# Fitting a minibinder to a bacterial aldo/keto reductase

The target is a bacterial aldo/keto reductase, from a family of enzymes that reduce carbonyl compounds. The site offers a beta strand for backbone pairing, with a helix and several loops nearby.

Target sequence: MIKAIGVSNFSPAQLADLMTFNSIAPMVNQVETHPFCQQWQAADFMQQHQITIEAWAPFAEGKNDIFTQPLVVSLAQRYHKSVAQIILRWLLQRNVVVIPKSVNPQRIAENFSVFDFSLTDQDMATIATLDLGKPLIANHADPERIKFIGTRHFAT

The starting minibinder, 67 residues long: PRRARAYLTDEDGREVPYDATAEPLKSRSGDPLYLVEVRDDDGRTLMYIVINPGLPSPPDFRFELLD

The two are predicted to dock like this:
Amino acid sequence: MIKAIGVSNFSPAQLADLMTFNSIAPMVNQVETHPFCQQWQAADFMQQHQITIEAWAPFAEGKNDIFTQPLVVSLAQRYHKSVAQIILRWLLQRNVVVIPKSVNPQRIAENFSVFDFSLTDQDMATIATLDLGKPLIANHADPERIKFIGTRHFAT
Amino acid sequence: PRRARAYLTDEDGREVPYDATAEPLKSRSGDPLYLVEVRDDDGRTLMYIVINPGLPSPPDFRFELLD
Repeated sequence: MIKAIGVSNFSPAQLADLMTFNSIAPMVNQVETHPFCQQWQAADFMQQHQITIEAWAPFAEGKNDIFTQPLVVSLAQRYHKSVAQIILRWLLQRNVVVIPKSVNPQRIAENFSVFDFSLTDQDMATIATLDLGKPLIANHADPERIKFIGTRHFAT
Repeated sequence: PRRARAYLTDEDGREVPYDATAEPLKSRSGDPLYLVEVRDDDGRTLMYIVINPGLPSPPDFRFELLD
């Protein structure tokens, strides 16, 4: 039986080192993933090695005006969804795992209403233009700003 | 493996302690790496996580060595 092993904030080079030098095959890597840090190259690497990408801070902790960002707001209006639902659907279509916080029942219901619509390829390309290609939250020396939510994952 | 304590942050922001062990791993870069096994109250493995202390902390997780 293969034990599920997780890692967090590992780069592709660090994943390769772990797999090669220690013979450890991580099942999941939790990385900062949101519209301003989209992880396309890292996600391609993880897919090639059957490592699940799991987003932390999928809403960028509200930074960079994510909830009023014109392109995302326009999509939200067109689909009659919230900005949060657009972002979660975008992650879902990329096979990026996300576990929303469950402390707000209205937010839970909002987050689970992402299976009744789909973003088109053009919509996905529109969101891709927001990528800054660098983290906004990781690399801070303040660990209080980063929360790990992966323990609610239920693999069956 | 070395004895450890893992702390997972719950929905209310409280750190919940778990028994754990930490096995040092080798890295090509010389980075310190630990394979941390976190166990529930029944002694069953809740999770395995590999930690590089030189990277940003995983969200809602920390561990400490007890020996």

The binder's fourth strand pairs with target Gly6, and the loop after it reaches target Phe10 and Trp56. Its second strand lies by target Phe21 and Asn22.

Each mutant makes one edit to the working design, meaning the best binder so far. All structures and binding effects are computed rather than measured, so they may be mistaken.

## The pairing strand and flanking loops

Q: Binder Tyr48 rests against target Lys3 and Ile5 and pairs with the Gly6 backbone. What does Y48T do?

A: The predicted effect is positive, and Y48T enters the working design. Threonine keeps the Ile5 and Gly6 contacts but leaves Lys3 as the binder shifts. A small, strand-favoring residue probably fits better here.

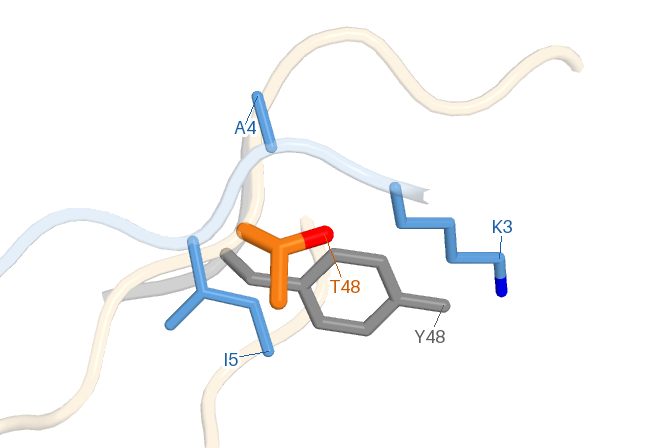
Y48T by target Lys3, Ala4 and Ile5, with the old side chain gray, the new orange and target residues blue. Here and below, any dashes link polar atoms that lie close in one sampled model; the text counts only contacts that most of the models share.

Q: Binder Arg28 touches target Phe21 and makes a backbone hydrogen bond to Asp17. How does R28P fare?

A: Predicted affinity is about the same, so arginine stays. Proline, which has no backbone NH, loses the bond but still meets Phe21. Its rigidity may offset the loss.

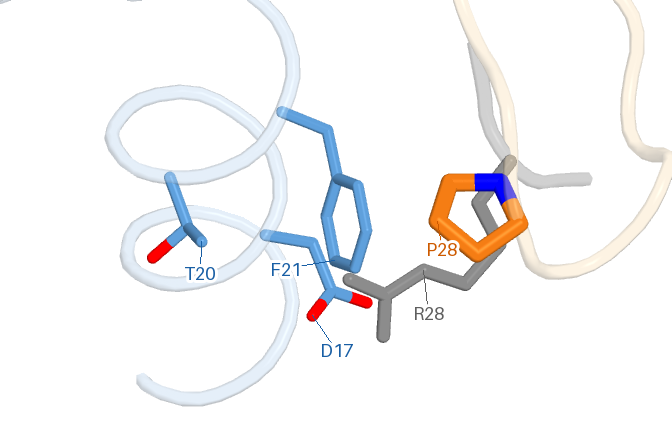
R28P with target Asp17, Thr20 and Phe21.

Q: Binder Pro58 sits against target Ser8. What happens with P58N?

A: The edit is computed to be unfavorable. Asparagine keeps Ser8 and hydrogen-bonds to target Gln30, while binder Pro59 gains target Ile146 and Lys147. Losing proline's hold on the loop's shape may outweigh those gains.

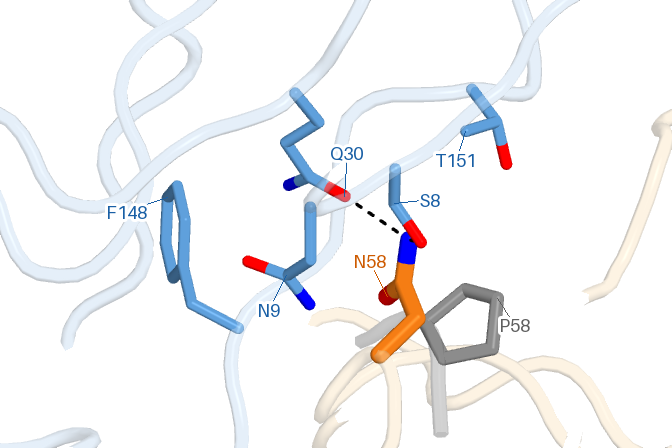
P58N near target Ser8, Asn9 and Gln30.

Q: Binder Glu11 grazes target Ser102 and Val103. Does E11Q matter?

A: The predicted effect is neutral, and the edit is dropped. Glutamine grazes the same pair, while binder Pro56 picks up target Ala141. The charge seems to contribute little.

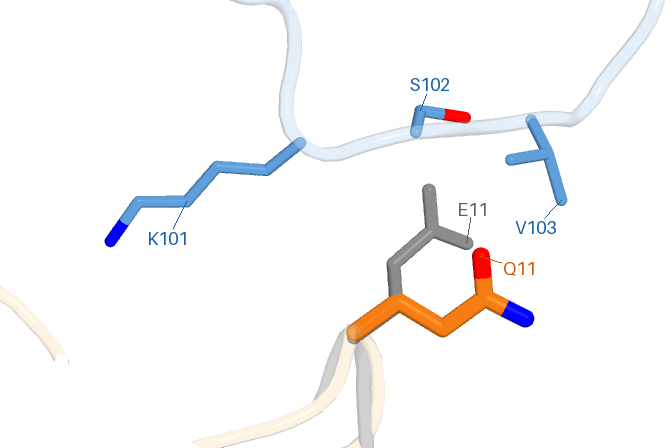
E11Q by target Lys101, Ser102 and Val103, with the old binder overlaid on the new pose.

Q: Binder Glu37, on the third strand, just reaches target Lys3. What about E37W?

A: Predicted affinity is lower. Tryptophan finds no lasting contact, and an attraction between opposite charges has probably been lost.

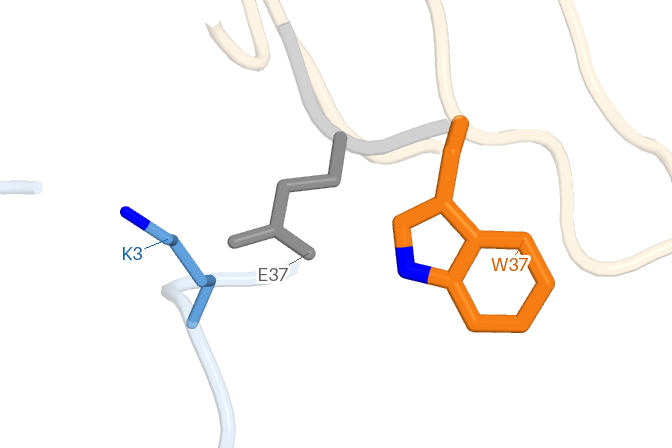
E37W with target Lys3.

Q: Binder Val50 pairs with the target's Gly6 backbone and nestles against Val7 and Leu18. What does V50W do?

A: The predicted effect is strongly negative. No reliable binding arrangement emerges, so there are no contacts to interpret. Tryptophan is likely too bulky to let the strands meet.

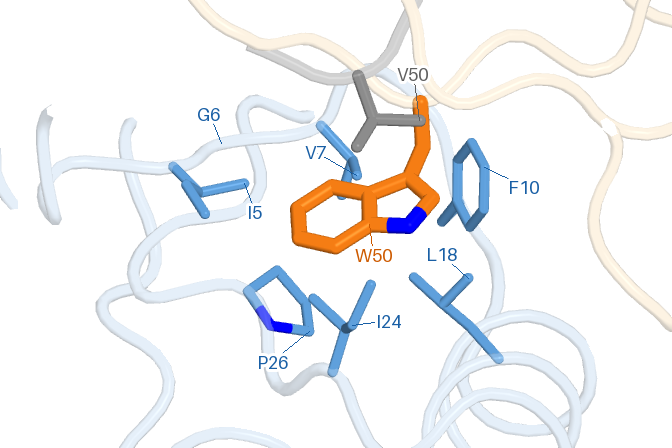
V50W among target Gly6, Val7, Leu18 and Ile24.

Q: E11D shortens binder Glu11, which skims target Ser102 and Val103. What follows?

A: Predicted affinity is essentially unchanged, and glutamate stays. Aspartate brushes target Lys101 and Ser102, suggesting that reach matters little here.

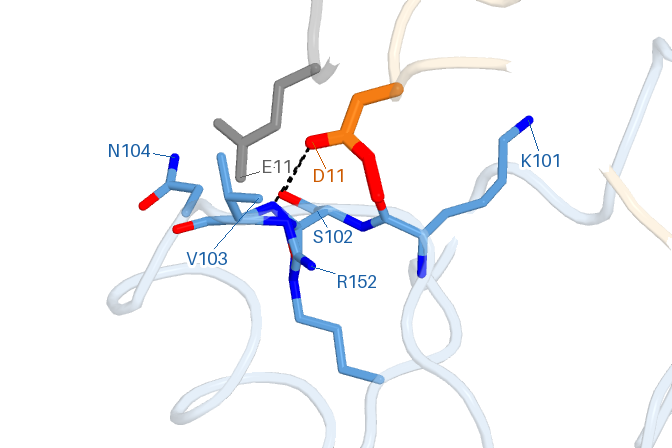
E11D near target Lys101, Ser102 and Val103.

Q: And E11P, at that same light contact with target Ser102 and Val103?

A: This is computed to be neutral too, and is not kept. Proline has no consistent target partner, so the position appears peripheral.

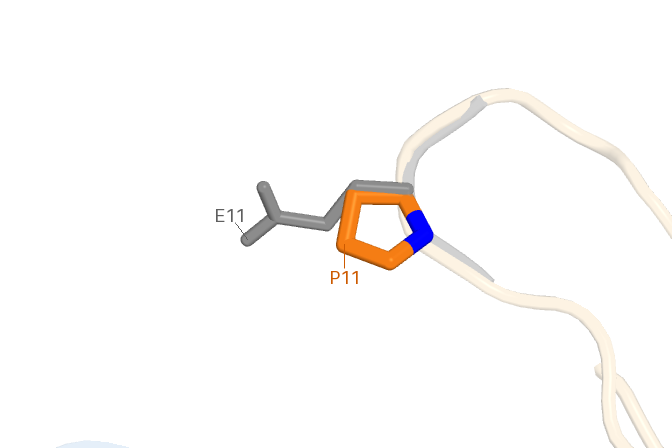
E11P, with the old binder overlaid on the new pose.

## Around target Phe10, Phe21 and Gln30

Q: Binder loop residue Leu55 lies against target Phe10 and Gln14. How does L55Q fare?

A: The predicted effect is negative. Glutamine hydrogen-bonds to Gln14, but both it and binder Asn52 lose Phe10. The polar bond apparently cannot replace nonpolar cover for that ring.

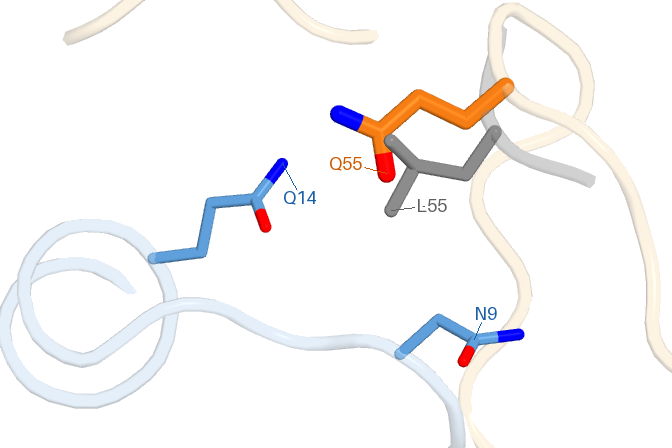
L55Q by target Asn9 and Gln14, with the old binder overlaid on the new pose.

Q: Binder Ser27, on the second strand, lightly contacts target Asp17 and Phe21. What does S27T change?

A: Predicted affinity is lower. The binder shifts, and threonine only grazes Asp17. Such faint contacts don't explain the result.

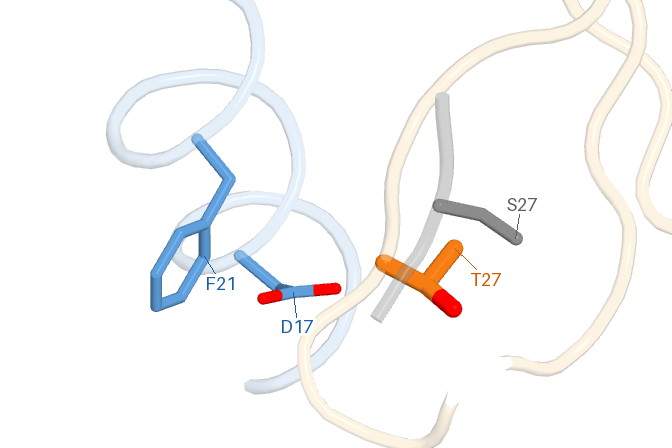
S27T with target Asp17 and Phe21.

Q: What if P58L puts leucine where binder Pro58 meets target Ser8?

A: That is computed to be highly unfavorable, and the binder cannot be placed with confidence. Since polar asparagine also fares worse, the loop likely depends on proline's compact ring.

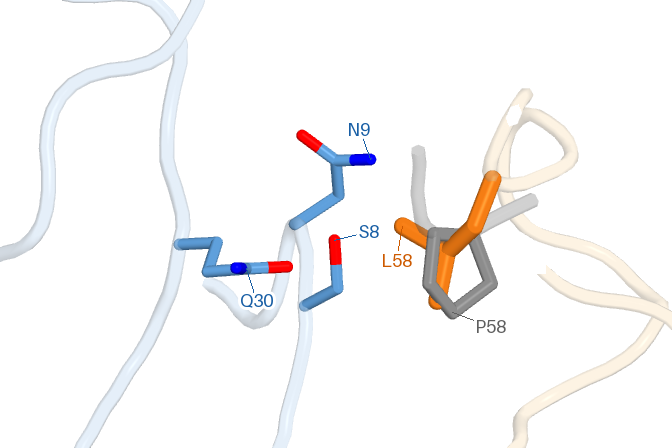
P58L overlaid on the earlier design's pose, by target Ser8, Asn9 and Gln30.

Q: Binder Ile49, on the pairing strand, rests on target Gly6. What comes of I49R?

A: Predicted affinity is higher, and I49R joins Y48T in the working design. Arginine keeps Gly6 and hydrogen-bonds to target Gln30, while binder Val50 gains target Ile24. The long side chain plausibly preserves packing while reaching a polar partner.

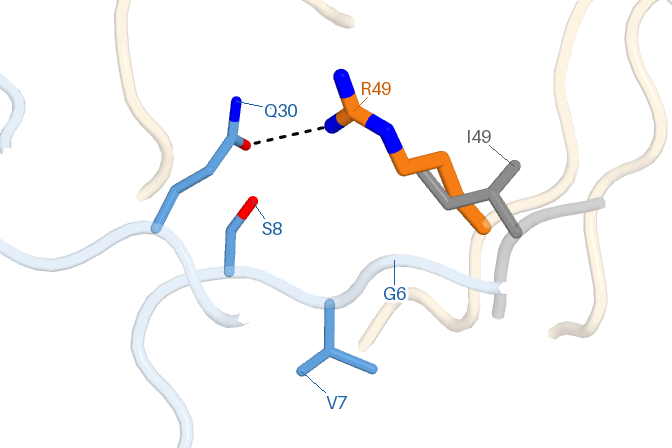
I49R with target Gly6, Val7, Ser8 and Gln30.

Q: Binder Leu55 still covers target Phe10 and Gln14. What about L55S?

A: The edit is computed to be unfavorable. Serine only skims Gln14 and binder Asn52 loses Phe10, although binder Arg28 gains target Phe21. Uncovering Phe10 is again the likely cost.

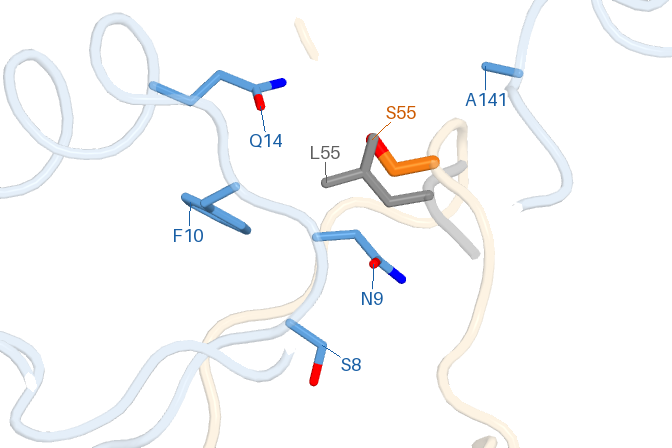
L55S near target Asn9, Phe10 and Gln14.

Q: Binder Thr48 contacts target Ile5 and pairs with Gly6. How does T48I compare?

A: Its predicted effect is negative. Both contacts persist, isoleucine and binder Thr45 engage target Lys3, and binder Arg28 meets target Phe21. The added contacts don't explain the loss, though tyrosine also touches Lys3 and trails threonine, hinting that bulk there is unhelpful.

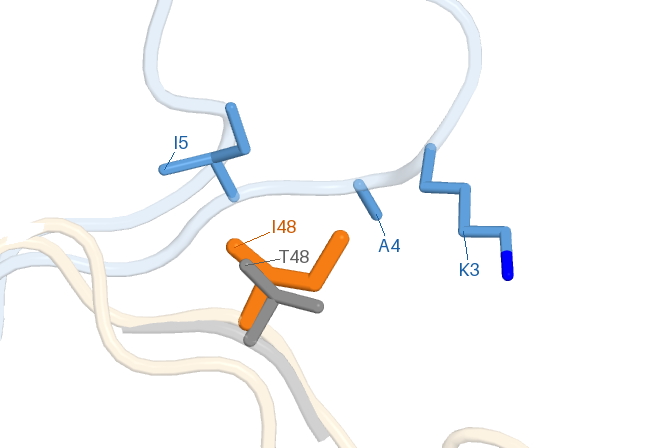
T48I beside target Lys3, Ala4 and Ile5.

## The target helix and neighboring loops

Q: Binder Arg28 makes a backbone hydrogen bond to target Asp17. What does R28A do?

A: The change is computed to be favorable, so the working design adopts it. Alanine keeps the bond and settles against target Phe21. It may succeed by shedding a long, flexible side chain while retaining the bond that proline loses.

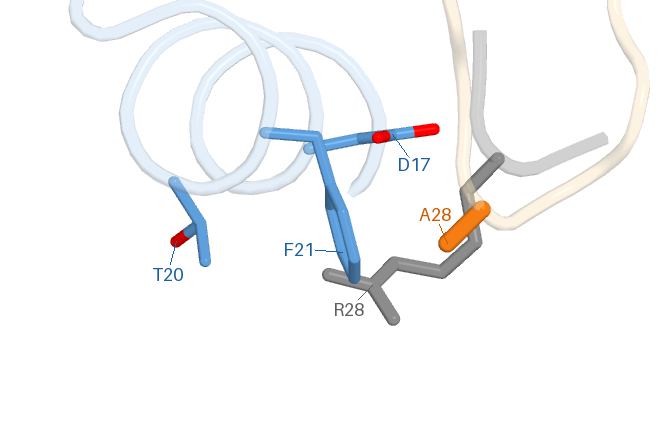
R28A with target Asp17, Thr20 and Phe21.

Q: L55A trims the binder leucine that meets target Phe10 and Gln14. What results?

A: Predicted affinity is lower. Alanine merely brushes target Arg145, though binder Val50 gains target Val7. Being nonpolar seems insufficient without the reach to cover Phe10.

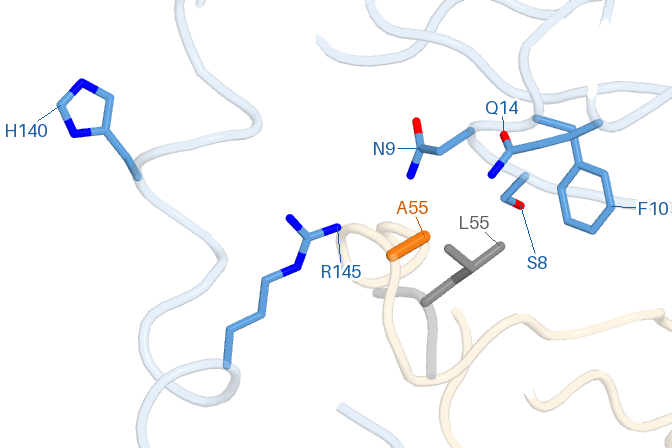
L55A near target Phe10, Gln14 and Arg145.

Q: Binder Pro56 touches target Asn9 and Ala138, with a backbone hydrogen bond to Asn9. How does P56I fare?

A: The predicted effect is negative. Isoleucine retains the bond but packs against target His140 instead. Proline's ring probably suits this loop and its original partners better.

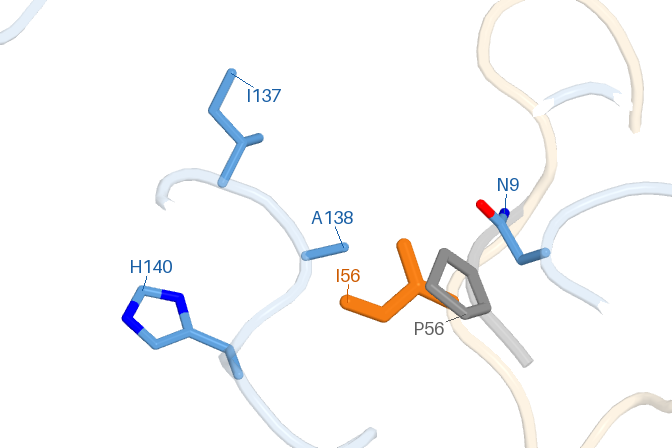
P56I with target Asn9, Ala138 and His140.

Q: Binder Leu33, on the third strand, leans on target Phe10. What happens with L33T?

A: Predicted affinity is much lower. Threonine holds no stable contact, and binder Asp60 loses its hydrogen bond to target Gln30. Binder Leu25 and Val50 gain target Ile24 and Val7, respectively, but losing Phe10 likely counts for more.

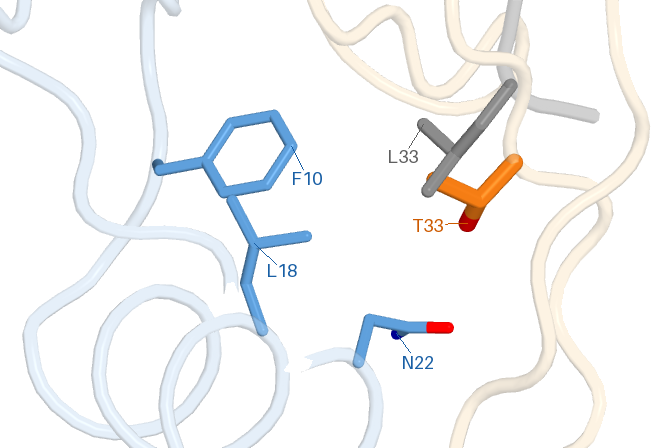
L33T by target Phe10, Leu18 and Asn22.

Q: Binder Lys26 lies on target Phe21 and makes a backbone hydrogen bond to Asn22. What does K26V do?

A: The predicted effect is positive, and the edit is kept. Valine retains the bond but gives up Phe21. The contacts don't explain the gain; valine's preference for strands may help.

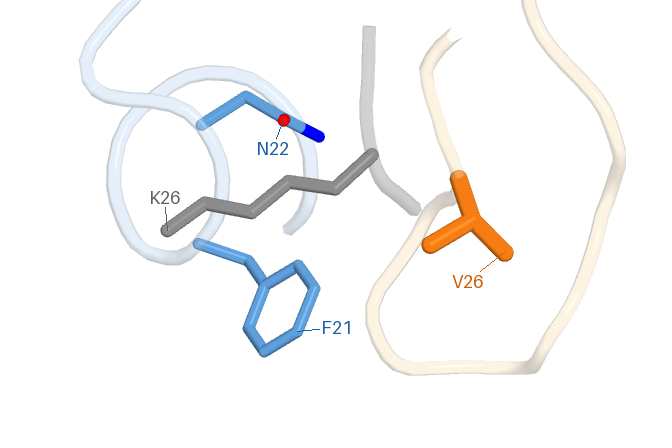
K26V with target Phe21 and Asn22.

## The whole interface

The best design overall combines Y48T, I49R, R28A and K26V. Its predicted affinity is far higher than the starting design's, and its interface is modelled with confidence.

Final sequence: PRRARAYLTDEDGREVPYDATAEPLVSASGDPLYLVEVRDDDGRTLMTRVINPGLPSPPDFRFELLD

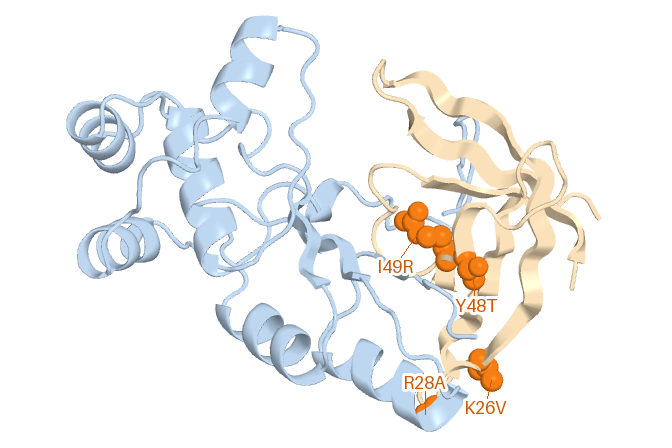
The final complex, with the target pale blue, the binder pale orange and side chains that differ from the start as orange spheres.

The predictions favor a binder strand that pairs with target Gly6 through positions 48 and 50. Small threonine suits 48 and compact valine suits 50. Between them, long, polar Arg49 hydrogen-bonds to target Ser8 and Gln30 in the final model.

Around that strand, they favor leucines at binder positions 33 and 55, apparently to cover target Phe10, and prolines at 56 and 58 to shape the loop. Along the target helix, valine at binder position 26 and alanine at 28 keep backbone bonds to target Asn22 and Asp17, with serine preferred to threonine between them. Binder Glu37 forms a salt bridge with target Lys3 in the final model, while position 11 tolerates every replacement tried.

Above all, the predictions argue against great bulk at binder position 50, leucine in place of Pro58, and a short polar residue at 33. They also disfavor gaining a hydrogen bond at the cost of a loop proline or the nonpolar cover on target Phe10.